Fitting an antibody to a helix-hairpin-helix protein

A lysine at the start of a helix, just past a glycine in a loop, sits in the middle of this site, with more basic residues on one side and a pair of glutamates on the other. It belongs to a helix-hairpin-helix DNA-binding motif class 1 domain-containing protein from Acidobacteriota. The binder is an antibody Fv, numbered sequentially along each chain rather than by an antibody scheme. Every structure and outcome here is a computed prediction, with no affinity measurement behind it.

The target: MAFKAAHMFVMESPTTHSLKPLLSPYAGGRLSIPFARSFRTPQRTSTRVDNESIARRFYRLAALMDIRGDDPFRLRSYRNAAEALDTWPAPLKKIAEEEGIAGLQAIPGVGKAIAGKIIELLDRGTFDAWERIIAETPETVLDLLEIPGIGPKTAATLHRKFKVSSREDLKRFVAGGGLELVDGIGPKTAERIKDNL

The starting antibody: VH: EVKLVESGEGLVKPGGSLKLSCAASGFTFSKYEMSWVRQTPEKRLDWVAYILLKSEHTYYADTVKGRFTISRDNARNTLYLQMSSLKSEDTAMYYCTRDPNRPKSYALDVWGTGTTVTVSS VL: DIVMTQSQKFMSTSVGDRVSVTCKASQNVEDVLAWYQQKSGQSPKVVIYSATNRASGVPDRFTGSGSGTDFTLTISNVQSEDLAEYFCHQLDNSPETFGGGTKLEIK

Co-folded model of the target and the binder:
């Protein structure tokens, strides 16, 4: 079964942007404020952001942070939040519209910072912290984790020390004999990686 | 000039009641979330209560929940704290504080002058 | 509740020195952290917001750093008027919580 799809992009129209400038969109808890697929299938003009897709973004953020060697407390925080969001029975969009950041904070593991990121996602399909992270560590680095023999630690070494940022980069790196240079990759693991490029 | 001025100080006996007021000026009061923070005689700072832009969404520290009520009157630029069933551990200087609650603005950025509540038998 | 720990309750320094006040959160609070200065007989006053940004009117010798759980307020070229107590404050998770304070003495 294991099918995962990502929304590449959810962008709110300019008209939804106008809900924020004069007043906090979460003011008074009454915001006047009211998918697909595939992480490889771009949407044309609109994208739906639901609880599952929001949770998935935070799981992927945590995975990128793990590869980057970021603070393990922050990493765990994003995983815990993602887990709670994924199973939360009420639509996050509705909570955000009616109660703003304070309403989202009622969700276990969701503080003001994560609630703010959820609001950014709902409003424009991304958030600043995500954009900063993928600028240094492209989302394609997560594709390395799909290869048997490569866990987060190995992916981190490949990316940080050897500038491998995608499956295609890895193919070139392996073809150049680079796996011998990677600490922690033994002969059996190297064979698994080569066999599954 | 942005200002917050608390009033309503008092000496009350345990079980008593007191209402604090905070007059705001120099900014658009209705656009800011507001908090009460207290400082005990030992100088420890304790968050007490938080209110969104309108009165229907309020949040309280567990130690005061059910006993204290935060409210606001946006037309009069005033924040309130109604205190009931007061205990000796409620003795403190009470500060009205302003909270922008926006990314890159995380702080209580304006603090009032404070008003003293003493609960003593 | 998130415990905010300022491990040094008192610090003594001299004018012109550099001092660092530390604050540790028991769990991740991102950058949702502020530093307040409280001089004797006065209300607290924000000096750093969002962990690293200097509040308006605060001298540039005050610098905030850190994110997540470990935070530092650094005062370079300490001046006699910096005599105060300094508190860190997380406002990410309810209940909001403060550090116990660090009292800075200037000699």
């Amino acid at each position: 079964m294991a099918f995962k799809a990502a929304h590449m992009f959810v962008m709110e129209s300019p008209t939804t942007h106008s809900l924020k400038p004069l007043l906090s969109p979460y003011a008074g808890g009454r915001l006047s404020i009211p998918f697909a697929r595939s992480f490889r299938t771009p949407q044309r003009t609109s994208t739906r952001v639901d609880n599952e897709s929001i949770a998935r973004r935070f799981y992927r953020l945590a995975a990128l942070m793990d590869i980057r060697g970021d603070d393990p407390f922050r990493l765990r925080s994003y995983r815990n939040a993602a887990e709670a969001l994924d199973t939360w029975p009420a639509p996050l969009k509705k909570i955000a519209e009616e109660e703003g950041i304070a309403g989202l904070q009622a969700i276990p593991g969701v503080g003001k910072a994560i609630a703010g990121k959820i609001i950014e996602l709902l409003d424009r399909g991304t958030f600043d912290a995500w954009e900063r992270i993928i600028a240094e560590t492209p989302e394609t680095v997560l594709d390395l984790l799909e290869i048997p023999g490569i866990g987060p630690k190995t992916a981190a070494t490949l990316h940080r020390k050897f500038k491998v940022s995608s499956r295609e980069d890895l193919k070139r790196f392996v073809a150049g004999g680079g796996l011998e240079l990677v600490d922690g990759i033994g002969p059996k693991t190297a064979e698994r990686i080569k066999d599954n490029l | 000039e942005v200002k917050l001025v608390e009033s309503g100080e008092g000496l009350v006996k345990p079980g008593g009641s007191l209402k604090l007021s905070c007059a705001a000026s120099g900014f658009t009061f209705s656009k800011y979330e507001m908090s009460w923070v207290r400082q005990t005689p030992e100088k420890r700072l304790d968050w007490v209560a938080y209110i969104l832009l309108k009165s229907e969404h309020t949040y309280y520290a567990d130690t005061v929940k059910g006993r204290f009520t935060i409210s606001r009157d946006n037309a009069r630029n005033t924040l309130y704290l109604q205190m009931s069933s007061l205990k000796s551990e409620d003795t403190a200087m009470y500060y009205c504080t302003r909270d922008p609650n926006r990314p890159k603005s995380y702080a209580l950025d304006v603090w009032g002058t404070g008003t003293t509540v003493t609960v003593s038998s | 509740d998130i415990v905010m720990t300022q491990s040094q309750k008192f610090m003594s320094t001299s004018v012109g020195d550099r001092v660092s006040v530390t604050c540790k959160a028991s769990q991740n609070v991102e950058d949702v952290l502020a530093w307040y200065q409280q001089k004797s007989g006065q209300s607290p006053k924000v000096v750093i917001y969002s962990a690293t940004n200097r509040a308006s009117g605060v001298p540039d010798r005050f610098t905030g750093s850190g994110s997540g759980t470990d935070f530092t307020l650094t005062i370079s070229n300490v001046q006699s008027e910096d005599l105060a107590e300094y508190f860190c404050h997380q406002l990410d998770n309810s209940p909001e919580t403060f550090g116990g304070g660090t009292k800075l003495e200037i000699k």

That lysine is Lys112. At the start it forms a salt bridge with heavy-chain Asp99, while light-chain Asp92 hydrogen bonds to its backbone. Each mutant is built on the best design so far, the incumbent, and compared with it.

Heavy-chain Tyr106 grazes target Lys112 and Ala113. Light-chain Glu30 forms salt bridges with target Arg74 and Lys117 and hydrogen bonds to Tyr78. The claim is that heavy-chain Y106R/light-chain E30I improves predicted binding. Agree or disagree? Disagree; it is predicted to bind worse. No reliable pose emerges, but removing an acid and adding a base plausibly suits this positive surface poorly.

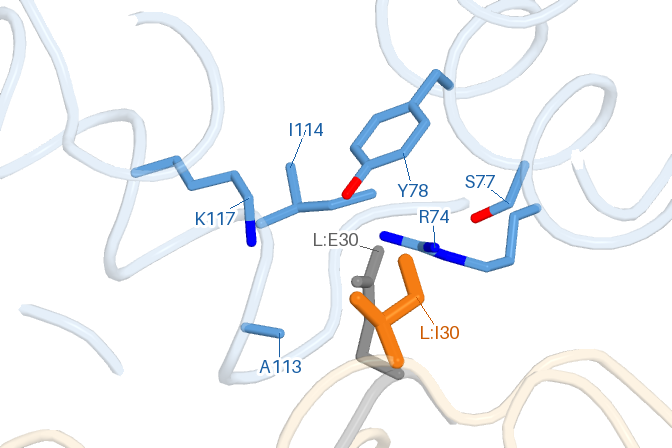
Light-chain E30I overlaid on the earlier pose near target Arg74, Tyr78 and Lys117, with the old side chain gray, the new one orange and target residues blue. These views use one predicted model apiece and draw its polar contacts as dashes; some don't hold up in repeat predictions, and the text doesn't count them.

Heavy-chain Glu33 and Ala107 make no lasting contact with the target. Would heavy-chain E33V/A107M be predicted to bind more weakly or more strongly? Much more strongly, the prediction says, and it becomes the incumbent. Val33 only brushes target Ala102 and Met107 makes no consistent contact, but the pose shifts and heavy-chain Asn101 gains hydrogen bonds to the backbone of target Glu99, Ile101 and Ala102. The benefit may be indirect, and neither substitution can be credited alone.

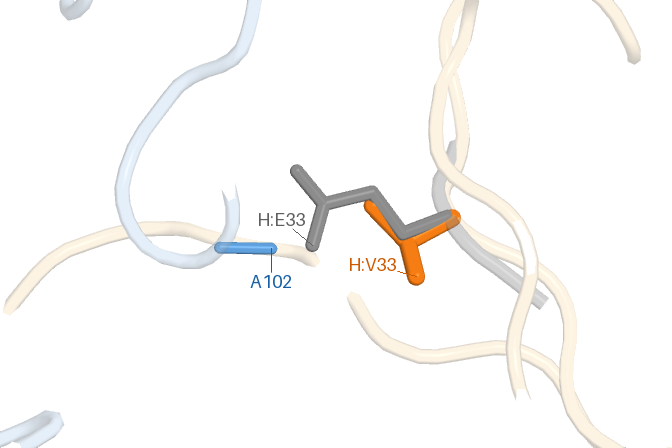
Heavy-chain E33V beside target Ala102, with the old binder overlaid on the new pose.

Light-chain Glu30 now pairs with target Lys117 and hydrogen bonds to Tyr78, while light-chain Leu91 rests against Lys112. Assume light-chain E30Q/L91R is introduced. Is binding predicted to drop? Yes, steeply. Gln30 keeps only its contact with target Ala113, and Arg91 puts a positive charge beside Lys112. A lost attraction and a new repulsion probably both contribute.

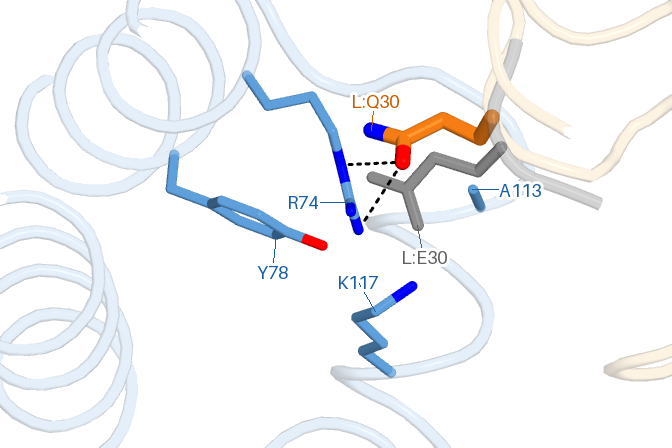
Light-chain E30Q with target Arg74, Tyr78, Ala113 and Lys117.

Heavy-chain Leu53 lightly touches target Glu98 and Glu99, and heavy-chain Tyr59 skims Ala106. What happens with heavy-chain L53I/Y59F? Predicted binding stays level, so the incumbent stands. Ile53 settles against target Glu99 and Phe59 still skims Ala106. These look like conservative changes at lightly engaged positions.

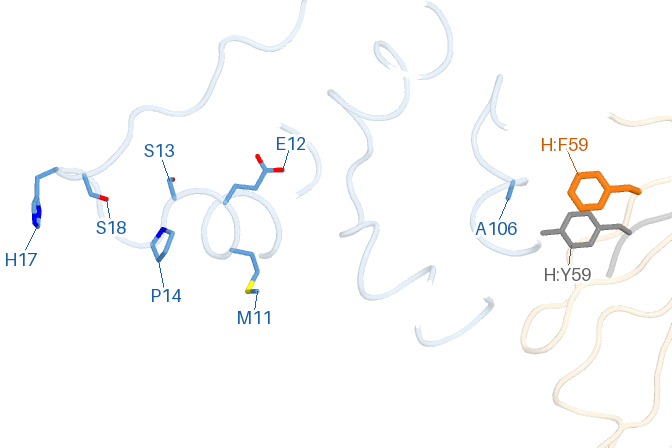
Heavy-chain Y59F with target Ala106 and nearby residues including Glu12 and His17.

Heavy-chain Lys104 forms salt bridges with target Glu120 and Asp128, and light-chain Val32 lies against Lys112 and Ala113. Suppose someone claims that heavy-chain K104Y/light-chain V32T is predicted to bind better. Agree or disagree? Agree; binding is predicted to improve, and this mutant takes over, carrying Val33 and Met107 with it. Tyr104 lies against target Glu120 and hydrogen bonds to it, while Thr32 keeps the valine's contacts. In the shifted pose, the backbones of heavy-chain Leu53 and Lys54 bond to target Glu99, and that of light-chain Asn28 to Arg74. Exposed salt bridges are often worth little, so this closer fit may outweigh them, though each substitution's share is unknown.

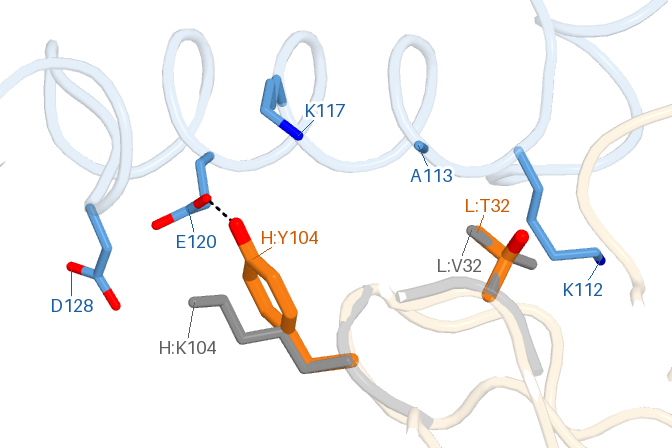
Light-chain V32T and heavy-chain K104Y with target Lys112, Ala113, Glu120 and Asp128.

Light-chain Asn28 hydrogen bonds to target Asp71 as well as Arg74, and light-chain Leu91 still touches Lys112. Would light-chain N28W/L91R be expected to bind more weakly or more strongly? More weakly, according to the prediction. Trp28 leans on target Arg74 without the hydrogen bonds, and Arg91 again brings like charges together. Light-chain Glu96 gains a salt bridge to target Lys112, but light-chain Glu30 loses its own to Lys117. Either substitution could be responsible.

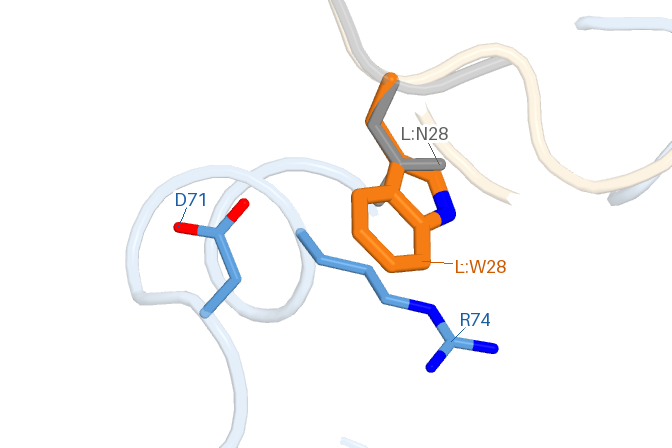
Light-chain N28W near target Asp71 and Arg74, with the old binder overlaid on the new pose.

Assume instead that the same residues, facing target Asp71, Arg74 and Lys112, become light-chain N28F/L91I. Is binding predicted to drop? Yes, it is. Ile91 keeps the contact with target Lys112, but Phe28 touches Arg74 without hydrogen bonding, and the heavy-chain backbone lets go of target Glu99. With no charge added this time, suspicion falls on the loss of the asparagine's polar contacts.

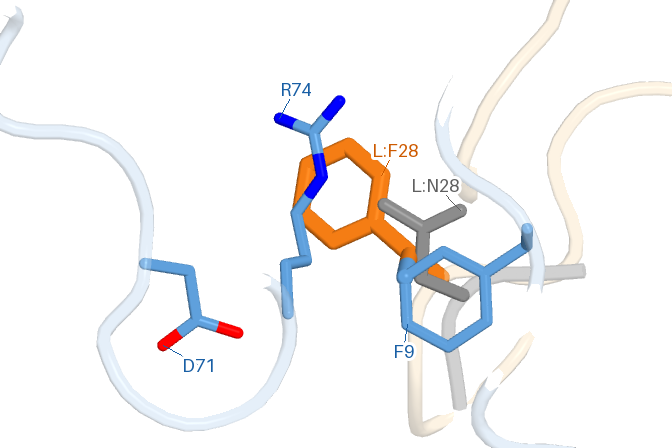
Light-chain N28F with target Phe9, Asp71 and Arg74.

Neither heavy-chain Tyr50 nor Thr58 touches the target consistently. What happens when the binder carries heavy-chain Y50K/T58R? Computed binding is about unchanged, and the incumbent stays. Lys50 just reaches target Gln105 and Arg58 finds no partner, while heavy-chain Leu52 and His57 lose contacts with target Glu99. Positive charge seems tolerable at these peripheral positions.

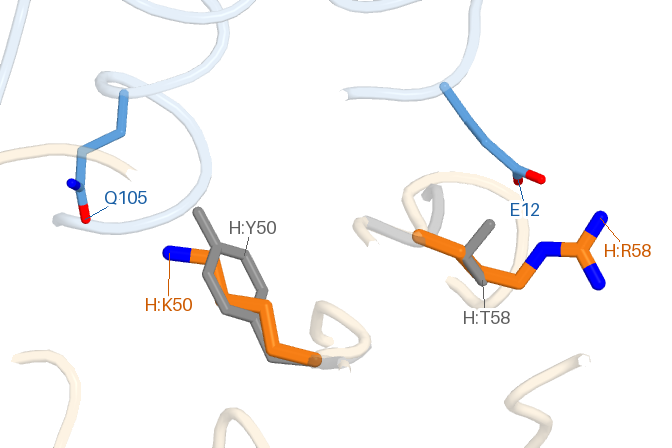
Heavy-chain Y50K/T58R with target Glu12 and Gln105, the old binder overlaid on the new pose.

Heavy-chain Asn101 bonds to the backbone of target Glu99, Ile101 and Ala102, and light-chain Asn28 to Asp71 and Arg74. The claim is that heavy-chain N101D/light-chain N28Y is an improvement. Agree or disagree? Disagree; predicted binding is far worse. Of its backbone bonds, Asp101 keeps only that to target Ala102, and Tyr28 merely rests on Arg74. An asparagine side chain both donates and accepts hydrogen bonds, whereas a charged aspartate only accepts, which likely matters against backbone carbonyls. The aromatic at light-chain 28 may add to the cost.

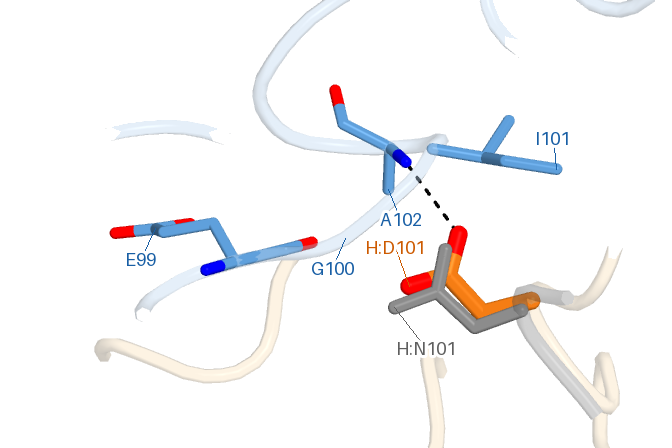
Heavy-chain N101D against target Glu99, Gly100, Ile101 and Ala102.

Heavy-chain Leu53 holds target Glu99 by packing and a backbone hydrogen bond, and heavy-chain Asp99 pairs with target Lys112. Would predicted binding be weaker or stronger with heavy-chain L53V/D99E? Weaker, by prediction. The longer acid keeps the salt bridge and Val53 touches target Glu99 and Ala102. But the pose moves, and heavy-chain positions 53, 54 and 57 lose their hydrogen bonds to target Glu99. New salt bridges from heavy-chain Lys54 and light-chain Glu96 apparently do not compensate.

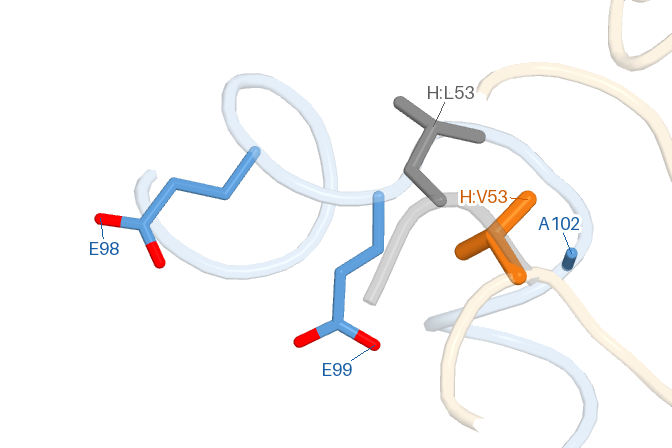
Heavy-chain L53V with target Glu98, Glu99 and Ala102.

Assume heavy-chain Y50F/L53Y is introduced, replacing a tyrosine with no regular contact and the leucine on target Glu99. Is binding predicted to drop? Yes, by a lot. Phe50 grazes target Ala102, and Tyr53 lies on Glu98 and Glu99, but the backbone bonds from heavy-chain 53 and 54 disappear. Since position 50 tolerated lysine, the bulky ring at 53 is the likelier cause.

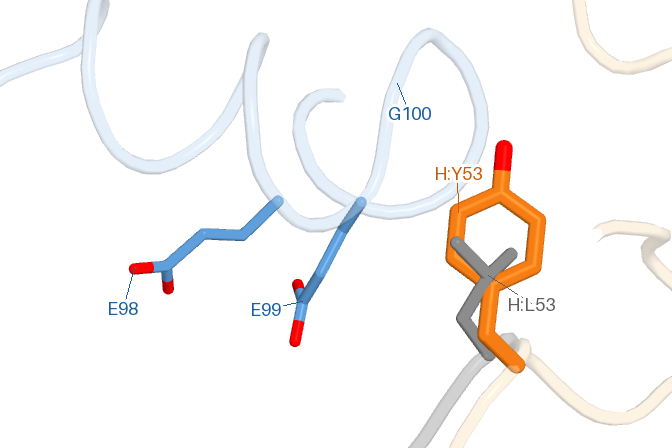
Heavy-chain L53Y with target Glu98, Glu99 and Gly100.

Heavy-chain Asn101 grips the target backbone around Gly100, and light-chain Thr32 sits against Lys112 and Ala113. What happens with heavy-chain N101M/light-chain T32D? Predicted binding deteriorates sharply. There is no trustworthy pose to inspect. Methionine cannot reproduce the amide's hydrogen bonds, and aspartate may be costly to bury, even near a lysine.

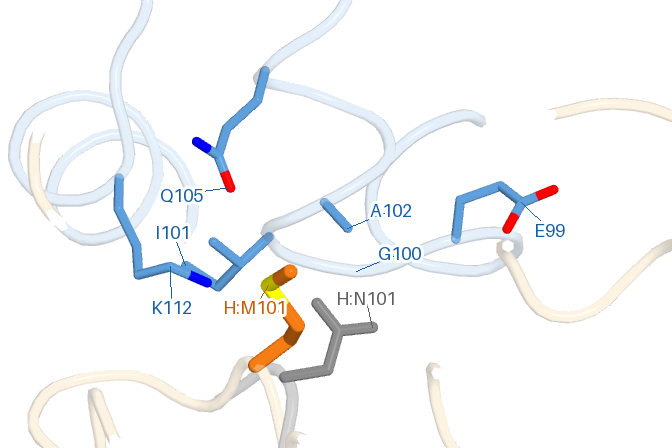
Heavy-chain N101M overlaid on the earlier pose, near target Glu99 through Ala102, Gln105 and Lys112.

Heavy-chain Leu52 spans target Glu99 and Ala102, while light-chain Thr32 covers Lys112 and Ala113. The claim is that heavy-chain L52V/light-chain T32S is predicted to bind better. Agree or disagree? Disagree; the modelled binding is worse. Val52 reaches only target Ala102, and Ser32 trades its packing for a hydrogen bond to the Ala113 backbone. The heavy-chain backbone bonds to target Glu99 also go. Both smaller side chains may leave the fit too loose.

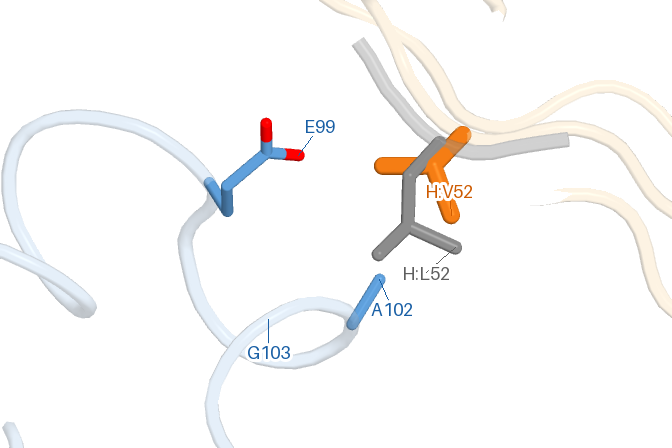
Heavy-chain L52V with target Glu99, Ala102 and Gly103.

Light-chain Gln27 rests on target Phe73, and light-chain Glu30 engages Arg74, Tyr78 and Lys117. Would light-chain Q27E/E30K be predicted to bind more weakly or more strongly? Far more weakly, in the prediction. Glu27 has no lasting contact, Lys30 touches only target Ala113, and light-chain Asn28 loses Asp71 and Arg74. Reversing the charge beside a basic patch is the probable cause, in line with the other mutants lacking Glu30.

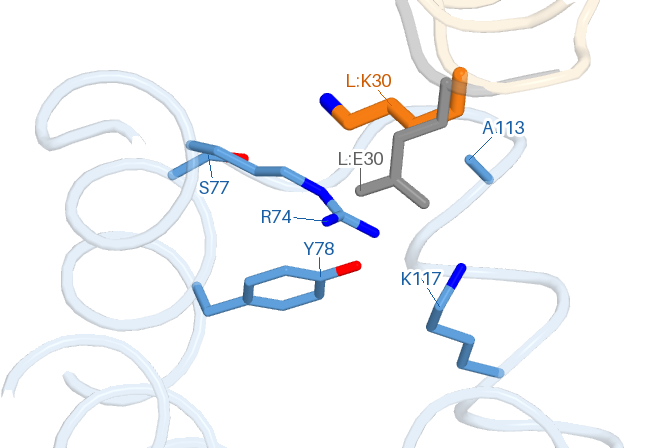
Light-chain E30K with target Arg74, Tyr78, Ala113 and Lys117.

Heavy-chain Val33 brushes target Ala102. Light-chain Asp92 forms a salt bridge with target Arg74 and hydrogen bonds with Gln105, Lys112 and Ala113. Assume heavy-chain V33I/light-chain D92W is introduced. Is binding predicted to drop? No, it is predicted to stay level, and the incumbent remains. Ile33 sits more firmly on target Ala102, Trp92 lies against Tyr78 and Ala113, and heavy-chain Leu52 moves from Glu99 to Gln105 and Ala106. New packing may offset the lost polar contacts, including the heavy-chain backbone bonds to target Glu99.

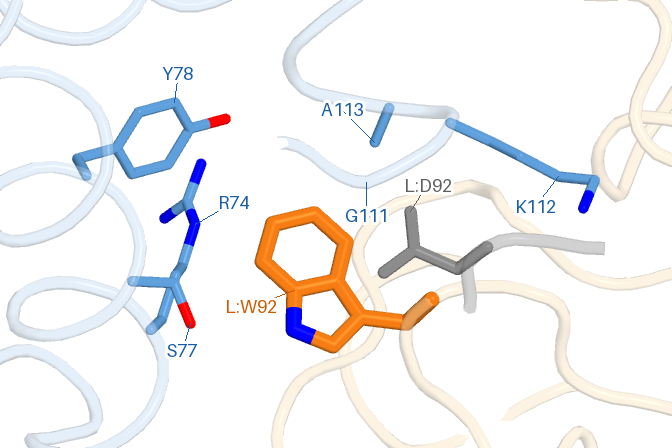
Light-chain D92W with target Arg74, Tyr78, Lys112 and Ala113.

The best design overall carries heavy-chain E33V/K104Y/A107M and light-chain V32T. It is predicted to bind far better than the start, with a confidently modelled interface.

Its sequence: VH: EVKLVESGEGLVKPGGSLKLSCAASGFTFSKYVMSWVRQTPEKRLDWVAYILLKSEHTYYADTVKGRFTISRDNARNTLYLQMSSLKSEDTAMYYCTRDPNRPYSYMLDVWGTGTTVTVSS VL: DIVMTQSQKFMSTSVGDRVSVTCKASQNVEDTLAWYQQKSGQSPKVVIYSATNRASGVPDRFTGSGSGTDFTLTISNVQSEDLAEYFCHQLDNSPETFGGGTKLEIK

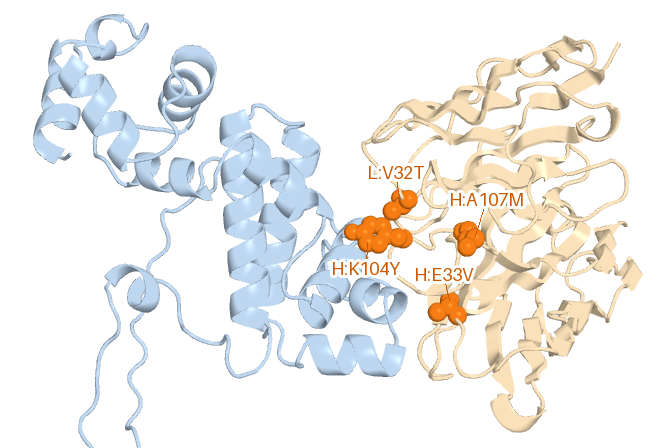
The final complex, with the target pale blue, the binder pale orange and side chains that differ from the start as orange spheres.

On the target's basic side, the predictions favor an acid at light-chain 30 for Arg74, Tyr78 and Lys117, and a small polar residue, asparagine, at light-chain 28 for Asp71 and Arg74. Around target Lys112 they favor aspartate at heavy-chain 99, leucine at light-chain 91 and threonine at light-chain 32. Light-chain Asp92 is well connected but appears replaceable.

On the acidic side, they favor asparagine at heavy-chain 101 to bond with the target backbone, leucine-sized side chains at heavy-chain 52 and 53 against Glu99, and tyrosine at heavy-chain 104 against Glu120. They also favor the pairing of a small hydrophobic residue at heavy-chain 33, near target Ala102, with methionine at heavy-chain 107.

Since substitutions came in pairs, each preference is an inference. The predictions argue against positive charge facing target Arg74, Lys112 or Lys117, against aromatic rings at light-chain 28 or heavy-chain 53, and against giving up the amide at heavy-chain 101.